The target is the RNA polymerase sigma factor 70 region 4 type 2 domain-containing protein from Planctomycetes bacterium RBG_19FT_COMBO_48_8.

Target sequence: MVEEISQRINNAMAHLPYEQQEVVIMHLQGELKFKEIAKAQGVSVGTVQSRYLYGLRKLRSLLNGEMEK

Starting antibody Fv, each chain numbered sequentially: VH: QVQLQQSGPGLVKPSQTLSLTCGISGDSITSSRYFWNWLRQSPSRGLEWLGRTIYDGGQLNDYAVSMKSRITINPDTSRNQFSLQLNSVTPEDTAVYYCARRDHYDSDEDEEIDDVWGRGTLVTVSS VL: QSVLTQPPSASGTPGQRVTISCSGSSSNIFISDFNWYQQVPGKPPKLLIYYNDDRPSGVSDRFSGSKSGTSASLAISGLQSEDEADYYCEALDVIRLVNVFGGGTKLTVL

Here is the predicted structure of the unmutated complex.
């Protein structure tokens, strides 16, 4: 059911490195553009995009039961 | 000006491996800005994303769920190209195959956001 | 069957505003980062909209995108005969980290 899936995602999200977790939440839930997130984090847009990409890869690994190294 | 040149056979027999190559001129496959993608299009299935390779100090790949068991995408930095291998093809794999360079959508507003696509290669899977 | 559902056709007359929908399943809450493409027969798709509502330079501001939940919409204002084409939505499945396409919409300008 959708609520159970959402809870698994939220639990997995808590295991992301903080800056990656923040980008994923701000972009997907907060609907912020990467430029706005970059300003908020004090980094380049390229760094925000990398944090998003690696955050999503870590999330996928956690939900599939694989360990990120 | 960036261009993508596709090459590979247009006819492949069932159960064999489909192999295509996408050569890059005007850019480097090691550019950290871009995703290097393979897609295909057929009348019955429409557009399908097959996978991508991302260079970020090493090779990172993502593949469509339906393709994971059969697909490999490899960059070749010495030839500035990237390849598609699709194993165990059937007639359902008949399609026009595209390679594409996709921008990260970097929001540095001094740079244009664009996709660059190859012209497409019709691959027919038939006996 | 596409993960994203688009109407197979749409139509309008010159000067009208037309919208094309792209619907993800309400049970698939993980569809985001919508792109839209225009495809003229015989050519590769051309990017119109990325990241839900952003436009590449060189794309007319008559094209606009929007997102609501797991669904997206492409709007074309001031419809012109050269807008007659196929239109595809694409989105990111953020759990599987894969891209998915809609089935496409054939737009006819009457």
């Amino acid at each position: 059911m959708v609520e159970e899936i959402s809870q698994r995602i939220n639990n997995a999200m808590a295991h992301l490195p903080y800056e990656q977790q923040e980008v994923v939440i701000m972009h997907l839930q907060g609907e912020l553009k990467f430029k706005e997130i970059a300003k908020a984090q004090g980094v380049s847009v390229g760094t925000v995009q990398s944090r998003y990409l690696y955050g999503l890869r870590k999330l996928r690994s956690l939900l599939n039961g694989e360990m990120e190294k | 000006q960036v261009q993508l040149q596709q090459s590979g056979p247009g006819l492949v027999k069932p159960s064999q491996t489909l192999s295509l190559t996408c050569g890059i001129s005007g850019d480097s496959i090691t550019s950290s800005r871009y995703f290097w993608n393979w897609l295909r299009q057929s009348p019955s299935r429409g557009l399908e994303w097959l996978g991508r390779t991302i260079y970020d100090g090493g090779q990172l790949n993502d593949y469509a769920v339906s393709m994971k068991s059969r697909i490999t995408i490899n960059p070749d930095t010495s030839r500035n190209q990237f390849s598609l291998q699709l194993n165990s093809v059937t007639p359902e794999d008949t399609a026009v195959y595209y390679c594409a360079r996709r921008d990260h959508y970097d929001s540095d507003e001094d740079e244009e956001i664009d996709d660059v696509w190859g012209r497409g290669t019709l691959v027919t899977v038939s006996s | 069957q596409s993960v994203l559902t688009q109407p197979p056709s749409a139509s309008g007359t010159p000067g009208q505003r037309v919208t094309i929908s792209c619907s993800g399943s309400s049970s698939n809450i993980f569809i985001s980062d919508f792109n839209w493409y225009q495809q003229v027969p015989g050519k590769p798709p051309k990017l119109l909209i990325y990241y839900n509502d952003d436009r590449p330079s060189g794309v007319s501001d008559r094209f606009s995108g929007s997102k609501s939940g797991t669904s997206a919409s492409l709007a074309i204002s001031g419809l012109q005969s050269e807008d007659e084409a196929d239109y595809y939505c694409e989105a990111l499945d953020v759990i599987r980290l894969v891209n998915v396409f809609g089935g496409g919409t054939k737009l006819t300008v009457l």

All structures and outcomes here are computed predictions, not laboratory measurements.

## Three light-chain swaps

What follows from light-chain S to W at position 27, I to E at 95 and L to Y at 97? The predicted effect is negative. In CDR-L3, E95 trades the target's I9 and L63 for a salt bridge to R60, while Y97 gives up L56 and R57. The pose shifts, and W27's new packing apparently cannot compensate. The starting design remains the current lead.

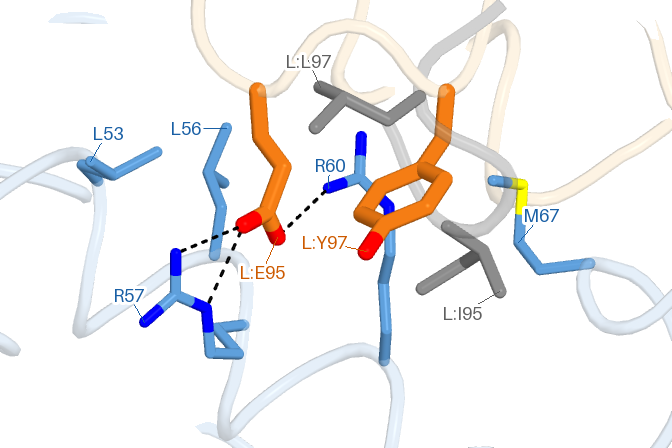
Light-chain I to E at 95 and L to Y at 97 near target L56, R57 and R60, with old side chains gray, new ones orange and target residues blue. Each close-up shows one of several predicted models, with close polar atoms joined by dashes; the text follows the consensus of the predictions, so the two can differ.

## A ring and a proline

How about heavy-chain L to F at position 60 with light-chain I to P at 29? The pair is predicted to be beneficial and carries forward. F60, in CDR-H2, keeps leucine's contacts with target Y54 and R57, and its flat ring may suit them better. P29 only grazes target V2, which isoleucine packed against. Neither swap can claim sole credit.

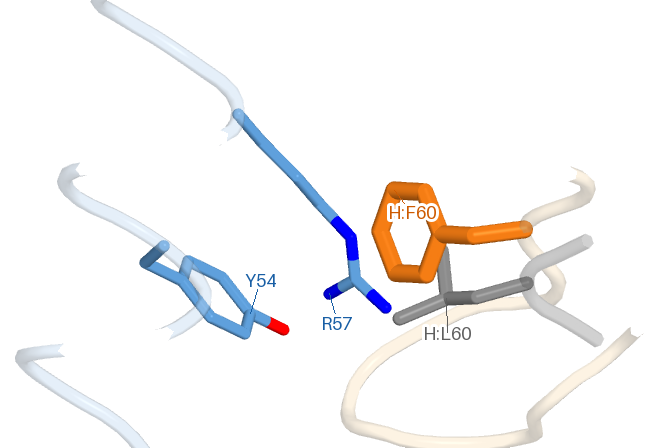
Heavy-chain L to F at 60 beside target Y54 and R57.

## Arginine and tyrosine

Do heavy-chain F to R at position 60 and light-chain I to Y at 95 improve the current lead? They are expected to hurt. The new arginine puts positive charge beside target R57, probably causing repulsion. Y95 hydrogen-bonds to target R8 but leaves L63, and the pose moves.

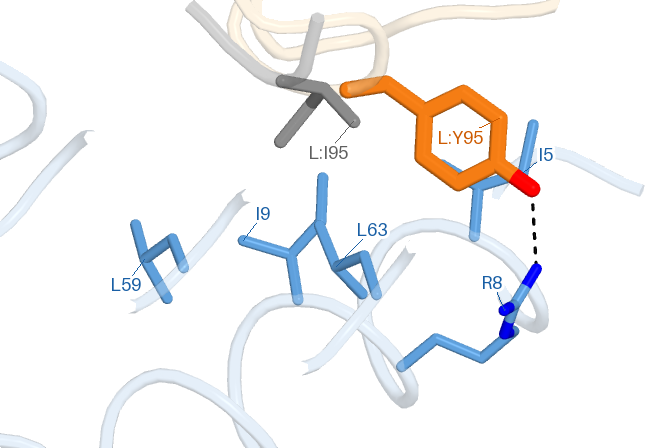
Light-chain I to Y at 95 near target R8, I9 and L63.

## CDR-H2 and CDR-H3

What comes of heavy-chain I to Y at position 54 and D to L at 106? The predicted effect is positive, and both join the current lead. The old side chains made only glancing contact. Now the tyrosine packs against target L53 and hydrogen-bonds to R57, while L106 meets the nonpolar V45 and bonds through its backbone to Q49. Either swap, or both, could explain the gain.

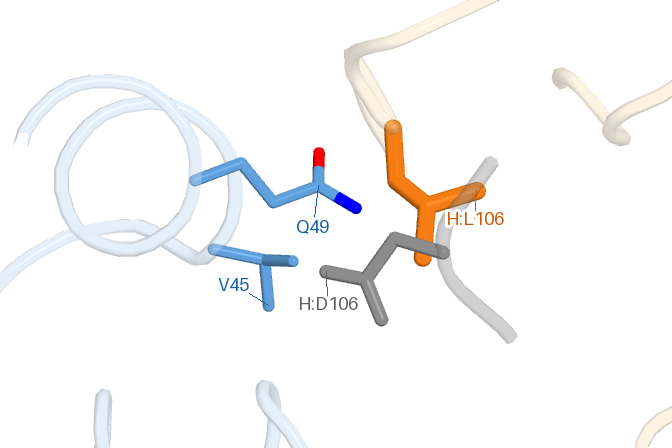
Heavy-chain D to L at 106 beside target V45 and Q49.

## Isoleucine and lysine

Suppose heavy-chain Y to I at position 54 accompanies light-chain S to K at 32? This variant is predicted to be deleterious. K32 reaches target L28 better than serine does, but isoleucine only brushes L53 and cannot hydrogen-bond to R57, the likelier source of the setback.

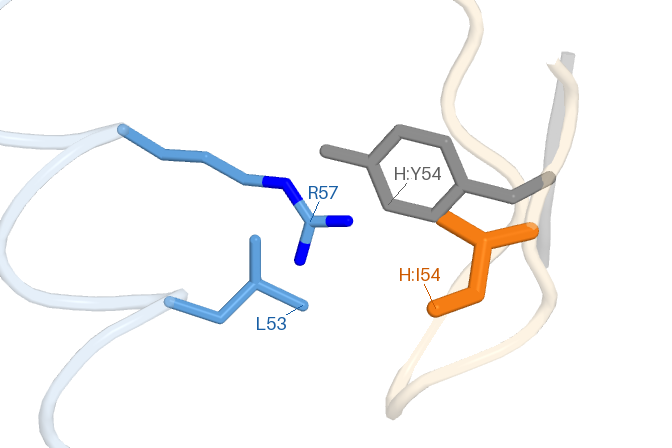
Heavy-chain Y to I at 54 near target L53 and R57.

## Proline and aspartate

What about heavy-chain Y to P at position 54 with light-chain F to D at 30? The predicted effect is strongly negative. Proline loses the packing on target L53 and the bond to R57. In CDR-L1, a short, charged aspartate replaces the ring that lay against target I9, so two separate patches weaken together.

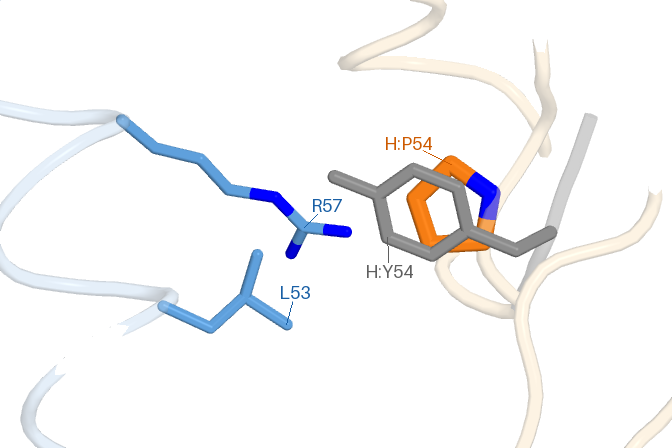
Heavy-chain Y to P at 54 near target L53 and R57.

## Smaller side chains

How do heavy-chain F to L at position 60 and light-chain L to T at 97 fare? They are expected to hurt. The heavy-chain leucine scarcely reaches target R57, and T97 keeps L56 and R60 but lets go of R57. The pose shifts, suggesting that packing around this arginine helps seat the antibody.

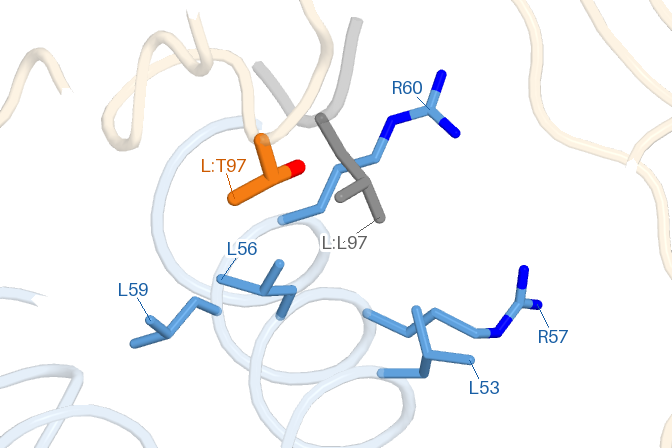
Light-chain L to T at 97 near target L56, R57 and R60.

## CDR-H1 and CDR-H3

What happens with heavy-chain T to S at position 30, R to L at 33 and H to L at 104? The trio is predicted to be beneficial and becomes the current lead. L104 settles against target L53, a nonpolar partner that histidine only skimmed, and heavy-chain E111 gains contact with target K35. Positions 30 and 33 make no lasting target contact before or after, though they could contribute indirectly.

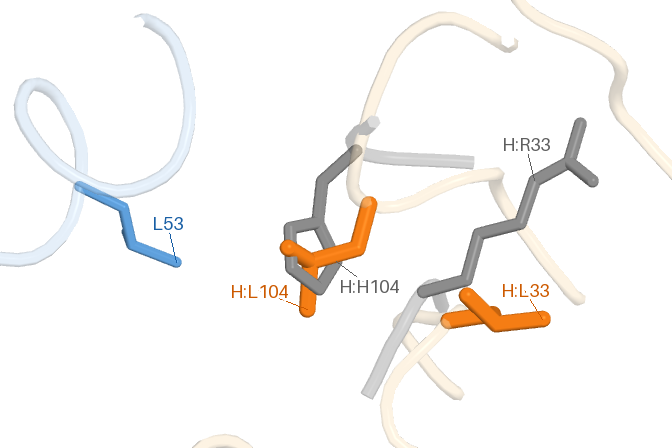
Heavy-chain H to L at 104 and R to L at 33, with target L53.

## Three polar side chains

Where do light-chain F to S at position 30, D to Q at 33 and I to N at 95 lead? The predicted effect is sharply negative, and no reliable pose emerges. The variant removes nonpolar side chains covering target I5, I9 and L63, along with the aspartate that hydrogen-bonds to H27 and Y52. Any of these losses could matter.

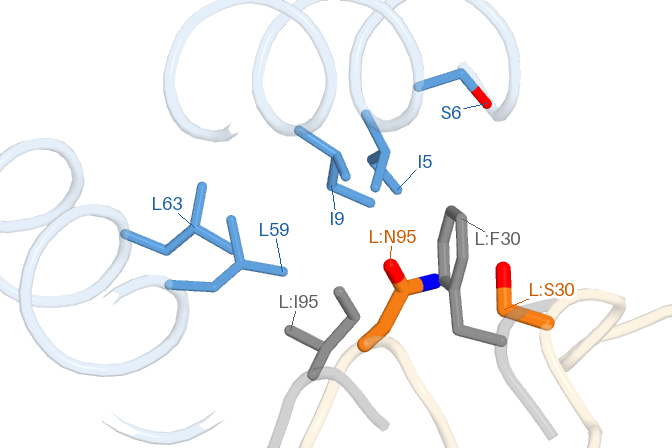
Light-chain I to N at 95 and F to S at 30, overlaid on the earlier pose near target I5, I9 and L63.

## Asparagines and a lysine

And light-chain S to N at position 26, F to N at 30 and L to K at 97? These are expected to hurt badly, leaving the binding pose uncertain. S26 has no steady contact to lose, but F30 covers target I5 and I9, and L97 nestles among L53, L56, R57 and R60. Lysine there would probably be repelled by the arginines.

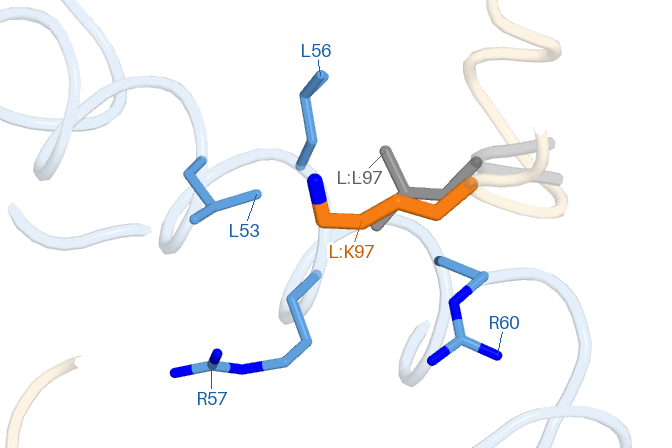
Light-chain L to K at 97 near target L53, L56, R57 and R60.

## Larger rings

What do heavy-chain Y to W at position 54 and L to F at 106 bring? They are predicted to be strongly deleterious. Tryptophan packs against target L53 and R57 but lacks tyrosine's hydrogen bond, and heavy-chain D56 loses its salt bridge to R57. F106 keeps the backbone bond to target Q49 without leucine's packing on V45 and Q49. Extra bulk seems a poor substitute for fit.

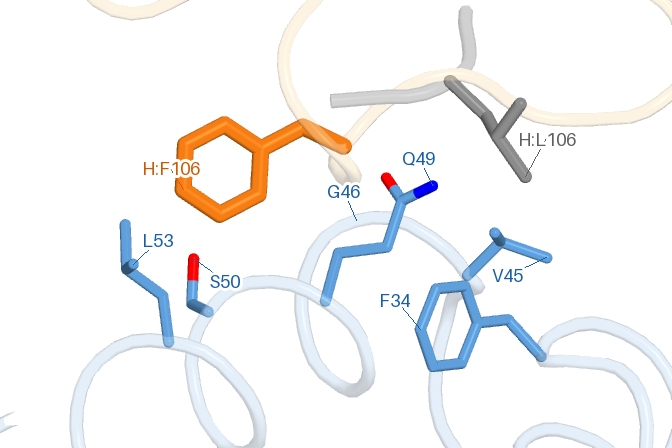
Heavy-chain L to F at 106 near target V45 and Q49.

## Aliphatic swaps

Does the interface welcome light-chain P to L at position 29, V to L at 94 and I to V at 95? The predicted effect is heavily negative. L94 still touches target L28, but L29 leaves V2, and the shorter V95 meets I5 instead of I9 and L63. The pose changes, so shape appears to matter even among nonpolar residues.

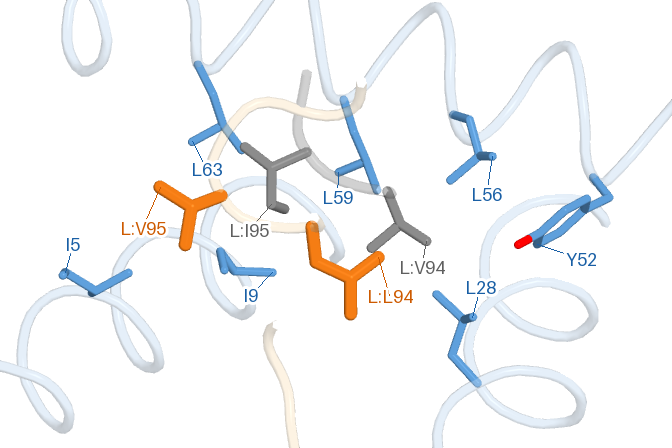
Light-chain I to V at 95 and V to L at 94 near target I5, I9, L28 and L63.

## Within CDR-L1

What if the light chain takes F to E at position 30 and D to V at 33? The pair is expected to hurt greatly, with no dependable pose. Glutamate would bring charge to the target's nonpolar I5 and I9, while valine cannot make aspartate's hydrogen bonds to H27 and Y52. Both plausibly mismatch their surroundings.

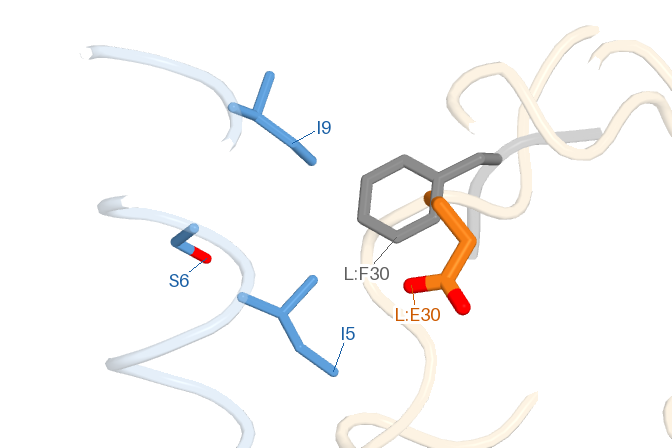
Light-chain F to E at 30 near target I5, S6 and I9.

## Across three loops

How does the current lead respond to heavy-chain F to L at position 60, plus light-chain Y to R at 51 and R to Y at 96? The predicted effect is markedly negative. Leucine again loosens contact with target R57. R51, in CDR-L2, still packs against target F34, but Y96 loses the backbone hydrogen bond to target R60, and neighboring I95 slips off target L63.

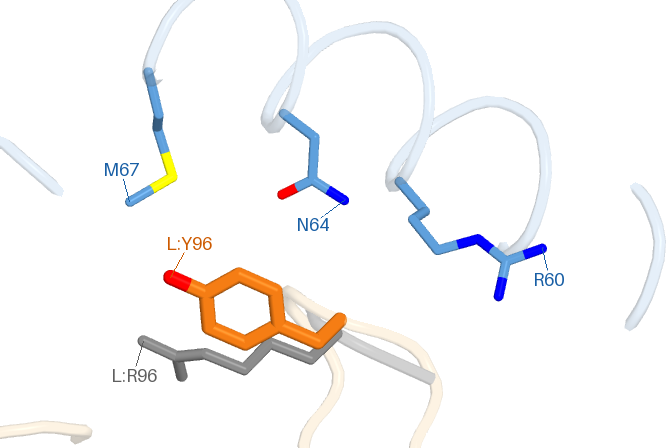
Light-chain R to Y at 96 near target R60, N64 and M67.

## Two leucines

What about heavy-chain D to L at position 56 with light-chain I to L at 31? The variant is predicted to be neutral and is not kept. Position 56 exchanges its salt bridge to target R57 for packing on S50, L53 and Y54, keeping its backbone bond to Y54. Heavy-chain D62 picks up a bridge to R57, perhaps evening the trade. Position 31 has no stable contact either way.

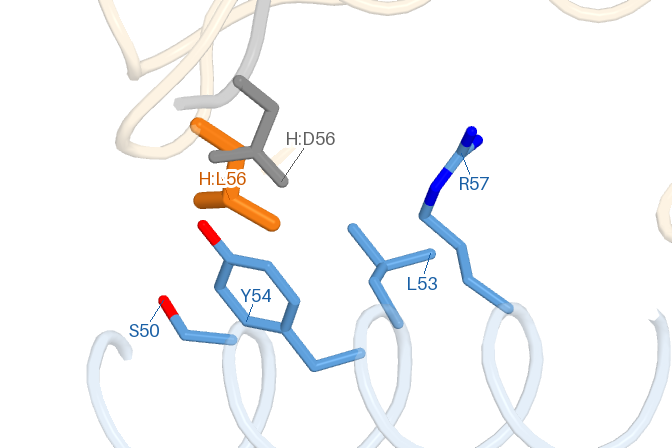
Heavy-chain D to L at 56 near target S50, L53, Y54 and R57.

## Both CDR3 loops

What results from heavy-chain L to Y at position 104 and Y to R at 105, with light-chain L to I at 97? The set is predicted to be highly deleterious. Y104 keeps target L53, and both heavy-chain newcomers make backbone bonds to Q49. However, position 105 stops packing on target Q49 and S50, and I97 loses L53. The contacts do not fully explain so large a drop.

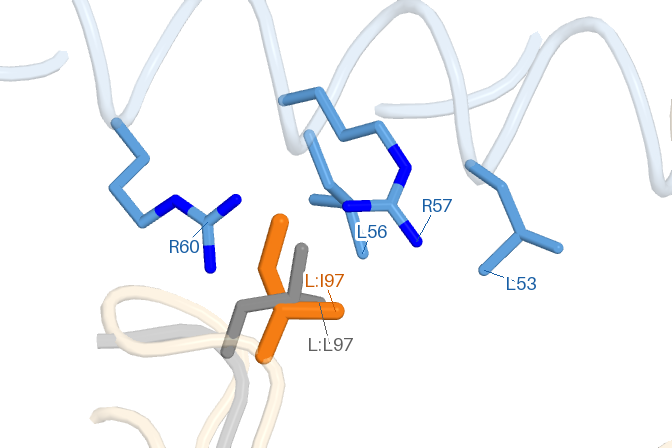
Light-chain L to I at 97 near target L53, L56, R57 and R60.

## Three heavy-chain swaps

How do heavy-chain Y to G at position 54, Y to M at 105 and D to N at 108 turn out? They are expected to hurt. Glycine has no side chain to bond with target R57, and M105 moves from Q49 and S50 to L53. Position 108 makes no persistent contact in either form, so the tyrosines are the likelier losses.

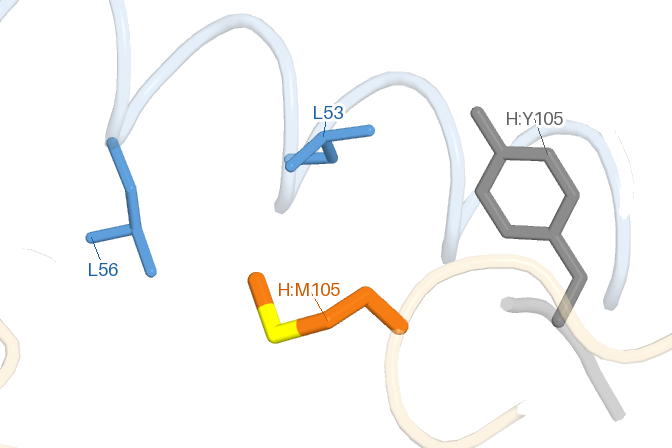
Heavy-chain Y to M at 105 near target L53 and L56.

## What the predictions favor

The best design carries heavy-chain S30, L33, Y54, F60, L104 and L106, plus light-chain P29. It is predicted to be far better than the start, with moderate confidence in its interface.

Its sequence: VH: QVQLQQSGPGLVKPSQTLSLTCGISGDSISSSLYFWNWLRQSPSRGLEWLGRTYYDGGQFNDYAVSMKSRITINPDTSRNQFSLQLNSVTPEDTAVYYCARRDLYLSDEDEEIDDVWGRGTLVTVSS VL: QSVLTQPPSASGTPGQRVTISCSGSSSNPFISDFNWYQQVPGKPPKLLIYYNDDRPSGVSDRFSGSKSGTSASLAISGLQSEDEADYYCEALDVIRLVNVFGGGTKLTVL

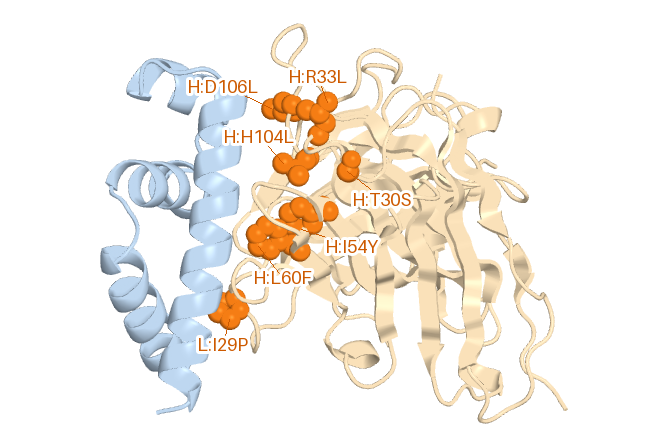
The final complex, with the target pale blue, the binder pale orange and side chains that differ from the start as orange spheres.

The predictions favor well-fitted nonpolar side chains against the target's helices: light-chain F30 on I5 and I9, I95 on I9 and L63, and L97 among L53, L56, R57 and R60. Heavy-chain leucines at 104 and 106 suit target L53 and V45, with heavy-chain Y105 against target Q49 and S50.

Around target R57, they favor a hydrogen-bonding tyrosine at heavy-chain 54 and a phenylalanine at 60, while 56 appears to accept aspartate or leucine. The best design also keeps aspartates facing polar or basic partners: light-chain D33 at target H27 and Y52, light-chain D53 and D54 at K33, and heavy-chain D62 at R60.

Since the swaps always come in groups, single-position lessons remain inferences. The predictions disfavor polar residues at light-chain 30, new positive charge beside the target's arginines, and reshaping light-chain 95 or 97, even with a close chemical relative.